# Fitting a helical minibinder to an anti-sigma factor antagonist

A surface that mixes nonpolar side chains with charged ones poses two problems at once. A binder has to cover the nonpolar part closely, and any charged group it shields from water needs a suitable partner. The site studied here, on an anti-sigma factor antagonist from Acidobacteriota, was of this kind, with leucines, valines and small helical residues lying among acidic and basic groups.

Target sequence: MRARAMQASVRQSGNATIVDVVGDIDLENSPRLRKTLLEALRQAPRVIVNLQQVGYIDSSGIASLVEGLKESQTRKTRFILFGLSKAAREVFRLTRLIHVFEVYETEEQALAA

Starting binder, 68 residues: SERAREILRRIREAIDRFGDRVPPGYRDQLEIFADLARDSADDPELLRAVRLLVAMLIRRMRRAAEQQ

Modelled complex:
């Protein structure tokens, strides 16, 4: 069940690459998410991760996002998240990652940043 | 940094105690956290986040090991 729960697809909007993630992120699929994020960061000045359709994300998924953040700092690209679920936002708050990432609620907000 | 070294010790202990009783994804993810801790040694805010995420993963790892 969990092994097939995640899809990540890539699209362009202006100078931004948007990564749409759908489904749950866990130990089995977080490496694939990580690879997608790192590839996008190598190719675009702005990478925006759409998490609106992610219901569950564990520490491995958050680690993939942290790895993306570190890559963006190295490349001096923008790495923006939007659509954190209530549960994911609580984890970001408890770990203080909410202050470390650029996080918005909507795609329009993320694109305007 | 001392904080990064503490995280690495916790990872090693978890792998030693539980690693053989859980799917290999747990060890693989702990190694990713180990790399993050090393790469973030100069960033105490990020290390604090990594430490908490490692604790969460180790808790799940222990529970999985107990189900074996």
């Amino acid at each position: 069940m969990r092994a097939r729960a995640m899809q990540a697809s890539v699209r362009q909007s202006g100078n931004a690459t948007i990564v749409d993630v759908v489904g749950d992120i866990d130990l089995e699929n977080s490496p694939r998410l990580r690879k997608t994020l790192l590839e996008a960061l190598r190719q675009a000045p702005r990478v925006i991760v759409n998490l609106q359709q992610v219901g569950y994300i564990d520490s491995s998924g958050i680690a993939s996002l942290v790895e993306g953040l570190k890559e963006s700092q190295t490349r001096k690209t923008r790495f923006i998240l939007f659509g954190l679920s209530k549960a994911a936002r609580e984890v970001f708050r408890l770990t203080r990652l909410i202050h470390v990432f650029e996080v918005y609620e909507t795609e329009e907000q993320a694109l305007a940043a | 940094s001392e904080r990064a070294r503490e995280i690495l010790r916790r990872i090693r202990e978890a792998i030693d105690r539980f690693g053989d009783r859980v799917p290999p994804g747990y060890r693989d993810q702990l190694e990713i956290f180990a790399d993050l801790a090393r790469d973030s040694a100069d960033d105490p805010e990020l290390l604090r986040a990594v430490r908490l995420l490692v604790a969460m993963l180790i808790r799940r790892m222990r529970r999985a090991a107990e189900q074996q």

All structures and changes in binding described here were predicted by computation, and none was measured.

The starting binder met the target with its second and third helices. From helix 2, Tyr26 and Gln29 lay against target Leu27, Phe33 against Ser59 and Ala63, and Leu36 against Val66 and Glu67, while Asp39 and Ser40 hydrogen-bonded to target Lys70. From helix 3, Leu46, Ala49, Leu52, Leu53 and Leu57 supplied nonpolar contacts, and Arg60 formed a salt bridge with target Asp58. Each trial was built on, and compared with, the best design so far, called the parent.

## Trial 1: L36Q

L36Q was expected to reduce affinity sharply. The binder's Leu36, in helix 2, had rested on target Val66 and Glu67. Glutamine kept the Val66 contact and added hydrogen bonds to Glu67 and the backbone of Ala63. An amide must shed water to enter an interface, and these bonds probably did not make up for that cost and the loss of leucine's nonpolar surface.

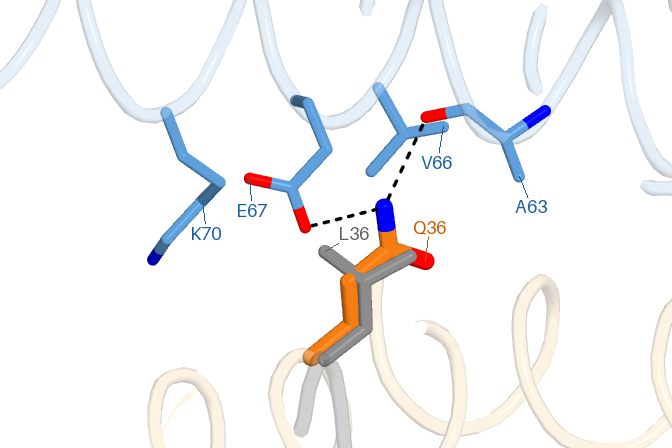
L36Q beside target Ala63, Val66, Glu67 and Lys70, with the old side chain in gray, the new one in orange and the target's residues in blue. These views use one predicted model apiece and draw its polar contacts as dashes; some don't hold up in repeat predictions, and the text doesn't count them.

## Trial 2: L53A

L53A gave a much poorer predicted binder. Leu53, in binder helix 3, had reached target Ser59, Ile62 and Thr95, bridging two segments of the target. With alanine, the binder could no longer be placed with confidence. A lone methyl group presumably left too much of this space empty.

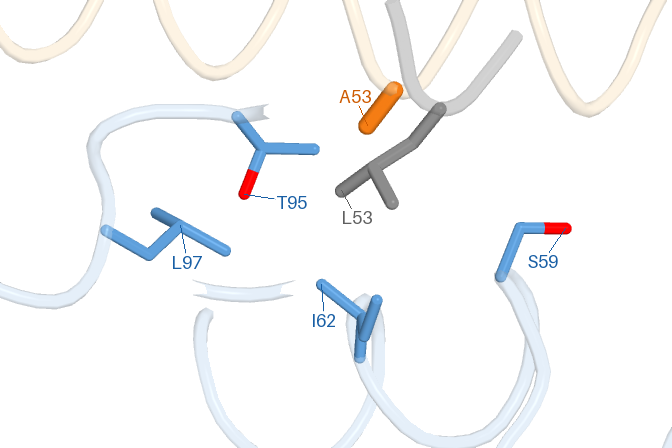
L53A with target Ser59, Ile62, Thr95 and Leu97.

## Trial 3: D43E

D43E was expected to enhance affinity. Asp43, in the loop between binder helices 2 and 3, had made no persistent contact with the target, whereas glutamate formed a salt bridge with target Lys70. The extra methylene apparently brought the same charge within reach. Binder Ala49 also gained a contact with target Thr95. This variant became the parent.

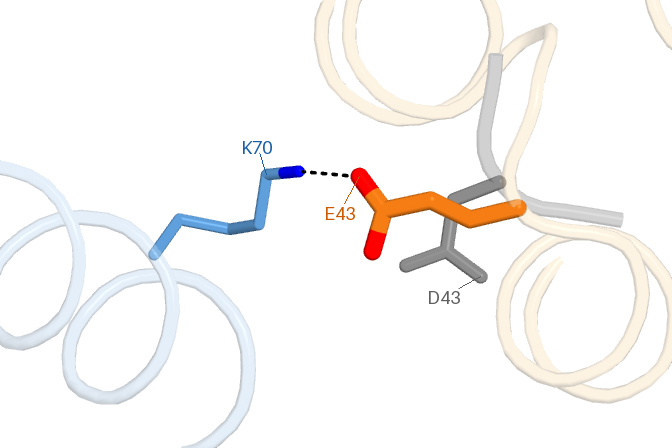
D43E with target Lys70.

## Trial 4: S40E

With S40E, predicted affinity fell steeply. In this parent, Ser40 of helix 2 only grazed target Lys70, and glutamate did no more. The binder's neighboring contacts changed, however: Asp39 exchanged its backbone hydrogen bond to Lys70 for a salt bridge, and Glu43 lost its own bridge. A third carboxylate near one lysine may have crowded and repelled the other two.

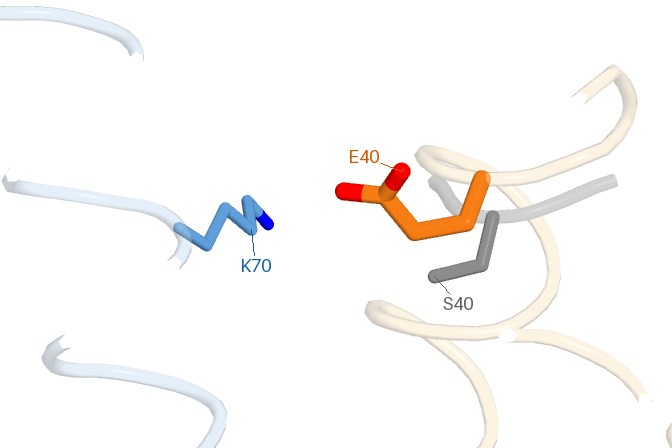
S40E with target Lys70.

## Trial 5: E43I

E43I made a far poorer predicted binder. Isoleucine in the binder's loop gave up the salt bridge and only brushed target Lys70. Together with the aspartate result, this suggested that position 43 benefited from both a negative charge and the length to deliver it.

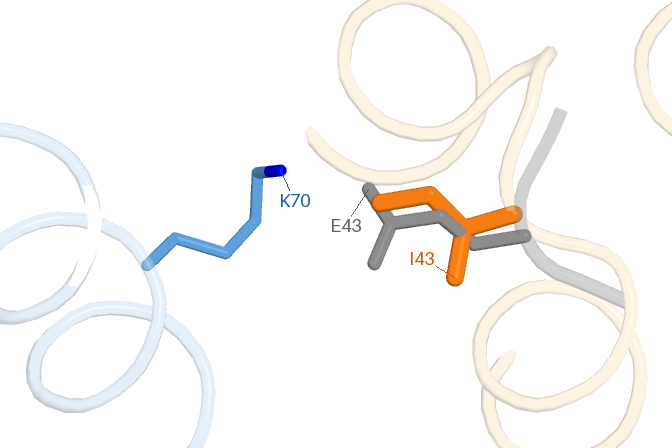
E43I with target Lys70.

## Trial 6: D39N/M56Q

The pair D39N/M56Q was expected to reduce affinity. In binder helix 2, Asn39 kept the backbone hydrogen bond to target Lys70. In helix 3, Gln56 touched target Ser59 as lightly as methionine had. These contacts did not explain the decline. Losing a charge near the lysine or making position 56 more polar could have contributed, but the two effects were not separated.

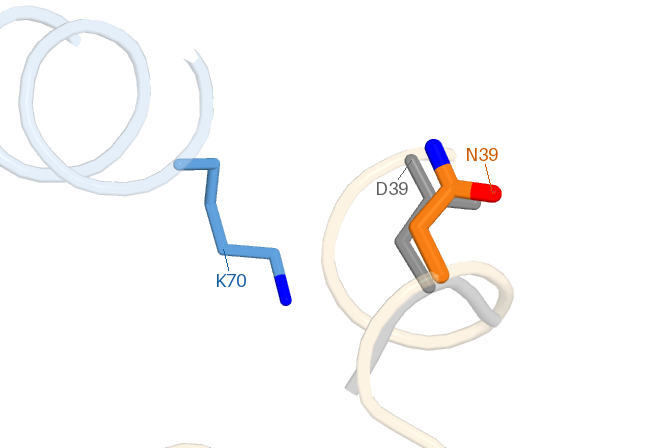
D39N with target Lys70.

## Trial 7: L52P

A large reduction in affinity was predicted for L52P. Proline still lay against target Thr95, as leucine had, but binder Arg48 lost its contact with target Arg96, and Ala49 its contact with Thr95. Proline lacks the amide hydrogen needed for helical hydrogen bonding, so it probably distorted helix 3 and displaced the preceding turn.

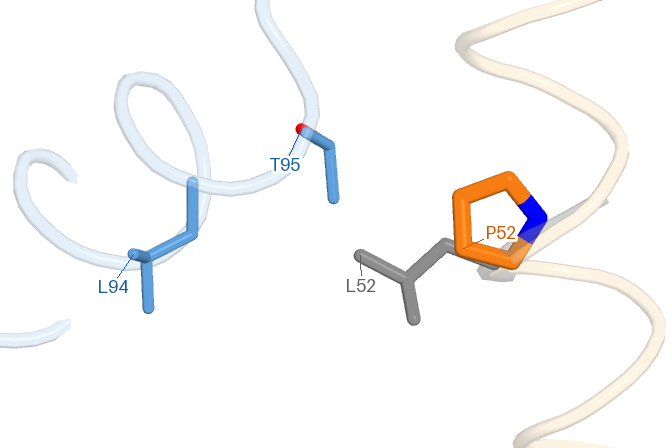
L52P with target Leu94 and Thr95.

## Trial 8: L53Y

L53Y was a much poorer predicted binder than its parent. Tyrosine kept leucine's contacts with target Ser59 and Ile62 and added Val91, Thr95 and Leu97, but the binder shifted on the target. In helix 2, Tyr26 and Gln29 both left target Leu27, Gln29 moved from Ser60 to Ser59, and Ile32 met Ser60. The ring seemed too large to fit without disturbing the rest of the interface. Since alanine had also fared badly, this space appeared to suit an intermediate size.

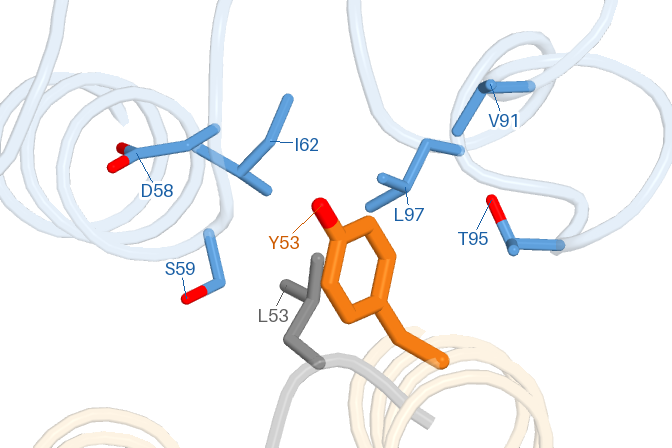
L53Y with target Asp58, Ser59, Ile62, Val91, Thr95 and Leu97.

## Trial 9: Q29A

Q29A was expected to reduce affinity. The glutamine in binder helix 2 had lain against target Leu27 and Ser60, which alanine could scarcely reach. A new contact between binder Glu45 and target Val100 evidently did not compensate. Although polar at its tip, glutamine has methylene groups that can pack, and its length probably mattered here.

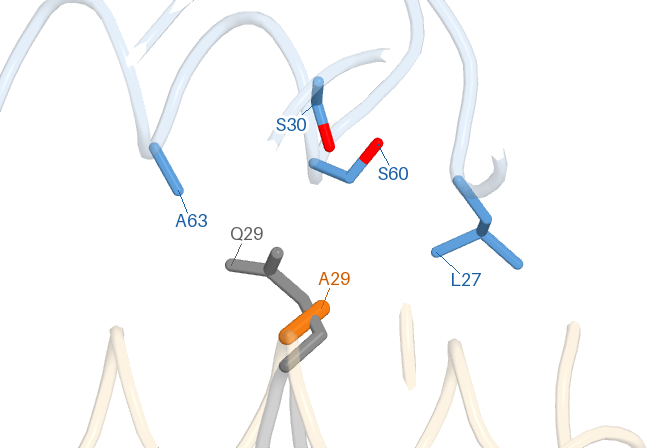
Q29A with target Leu27, Ser30, Ser60 and Ala63.

## Trial 10: Y26I

Affinity was expected to drop greatly with Y26I. Tyr26 of binder helix 2 had covered Leu27, in a target loop, and isoleucine made only glancing contact with it. Nonpolar character alone seemed insufficient, perhaps because the shorter side chain lacked the reach and broad face of the ring.

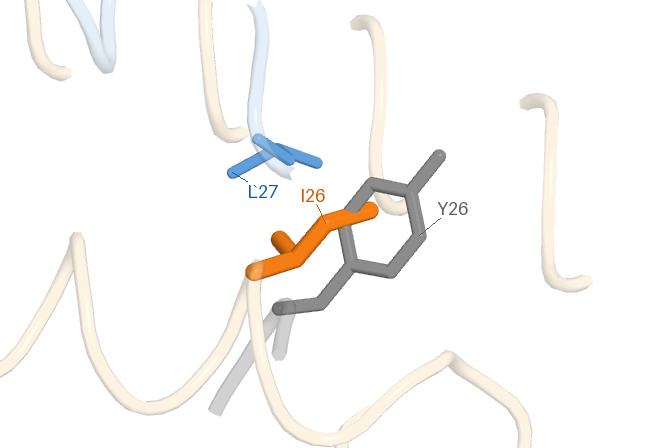
Y26I with target Leu27.

## Trial 11: Y26L/Q29E

Y26L/Q29E produced a far poorer predicted binder. Neither position kept its contact with target Leu27. Glu29 also left target Ser60 and hydrogen-bonded to Ser59, which placed its negative charge near Asp58. In binder helix 3, Arg48, Ala49 and Leu53 lost packing against target Arg96, Thr95 and Ser59, respectively. Loss of the ring and charge repulsion were both plausible causes, and neither substitution could be blamed alone.

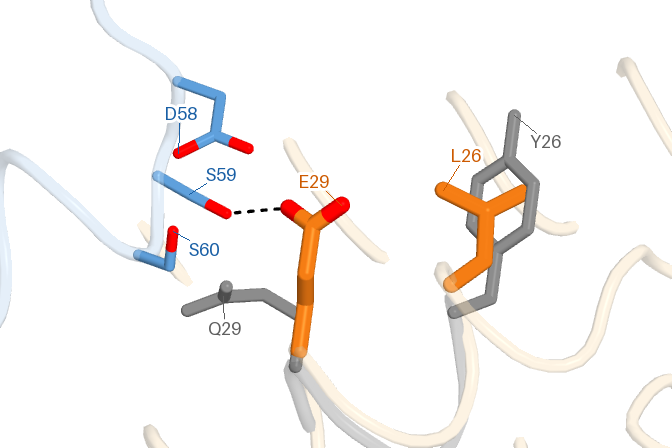
Y26L/Q29E with target Asp58, Ser59 and Ser60, the old binder laid onto the new pose.

## Trial 12: L36V

L36V was expected to reduce affinity markedly. Valine still touched target Val66 but met Lys70 in place of Glu67. Elsewhere, binder Phe33 and Leu53 lost contact with target Ser59, and Ala49 with Thr95. Valine is shorter than leucine and less favorable in a helix. Taken with the glutamine result, this implied that position 36 depended on leucine's shape as well as its nonpolar character.

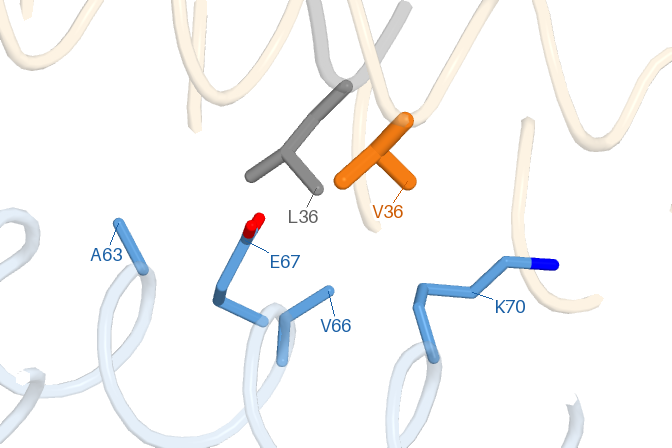
L36V with target Ala63, Val66, Glu67 and Lys70.

## Trial 13: D39L

The D39L variant was a much poorer predicted binder. Asp39 had hydrogen-bonded to target Lys70 through its backbone, and with leucine no reliable binding arrangement emerged. Leucine has the same backbone atoms, so that contact offered no direct explanation. Asparagine had preserved the bond, which hinted that a small polar side chain suited this end of helix 2.

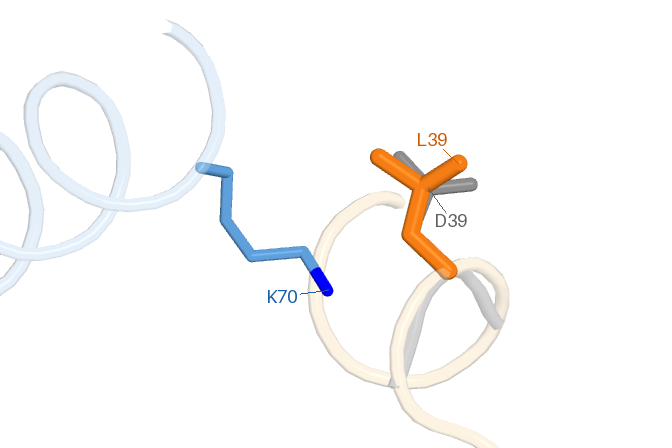
D39L with target Lys70, the variant laid onto the earlier design's pose.

## Trial 14: E45Q

E45Q was expected to leave affinity essentially unchanged. Glu45, in binder helix 3, had only skimmed target Thr95, His99 and Val100, and glutamine was similarly marginal beside Arg96, His99 and Val100. The charge seemed to matter little at this edge of the interface, and the parent was retained.

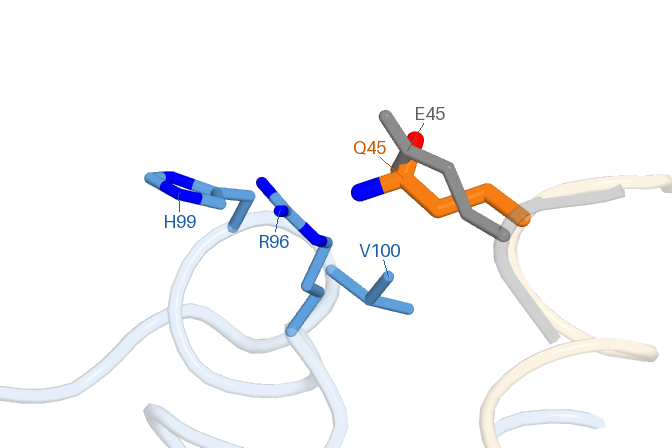
E45Q with target Arg96, His99 and Val100.

## Trial 15: V50L/L52I

V50L/L52I yielded a better predicted binder. Ile52 kept leucine's contact with target Thr95 and added Leu94, while position 50, also in helix 3, had no lasting target contact with either side chain. Isoleucine may have fitted the target more closely, and Leu50 may have stabilized the binder's own helix, but the credit could not be divided. Both substitutions were carried forward.

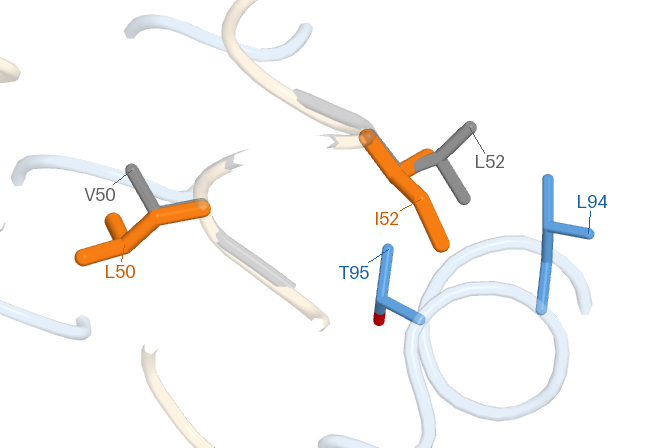
V50L/L52I with target Leu94 and Thr95.

## Trial 16: L57F

L57F was expected to enhance affinity. In the parent, Leu57 of helix 3 made only faint contact with target Ser59. Phenylalanine reached target Leu27, joining binder Tyr26 and Gln29 around it. The larger ring probably covered more of this nonpolar side chain, and the substitution was kept.

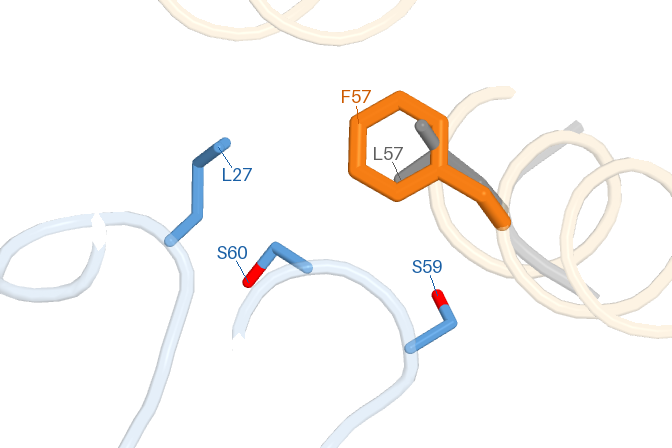
L57F with target Leu27, Ser59 and Ser60.

## The resulting design

The best design overall carried D43E/V50L/L52I/L57F. It was a far better predicted binder than the starting sequence, and its interface was modelled with confidence.

Final sequence: SERAREILRRIREAIDRFGDRVPPGYRDQLEIFADLARDSADEPELLRALRILVAMFIRRMRRAAEQQ

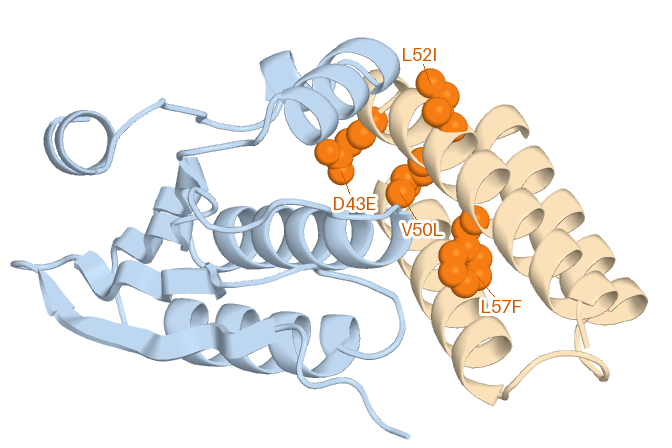
The whole final complex, with the target in pale blue, the binder in pale orange and the side chains that differ from the start as orange spheres.

## What the target asks of a binder

The predictions favored a closely fitted nonpolar center, with binder Leu36 against target Val66 and Glu67, and Leu53 against Ser59, Ile62 and Thr95. Binder Phe33, Leu46 and Ala49 added packing but were never varied. Ile52, introduced together with Leu50, covered target Leu94 and Thr95. Around target Leu27, the preference was for reach: aromatic rings at binder positions 26 and 57, and glutamine at 29.

Among the polar contacts, the predictions favored Glu43 as the partner of target Lys70, with Asp39 and a small Ser40 nearby. Binder Arg60, also never varied, paired with target Asp58 and hydrogen-bonded to Tyr56. Position 45 accepted either an acid or an amide.

The predictions argued against shrinking or greatly enlarging Leu53, shortening Leu36 or making it polar, trimming Gln29, and replacing Tyr26 with an aliphatic side chain. They also disfavored proline within helix 3, an extra acid at position 40, and nonpolar residues at 39 or 43. An acid at position 29, near target Asp58, was suspect too, although it was tried only alongside another substitution.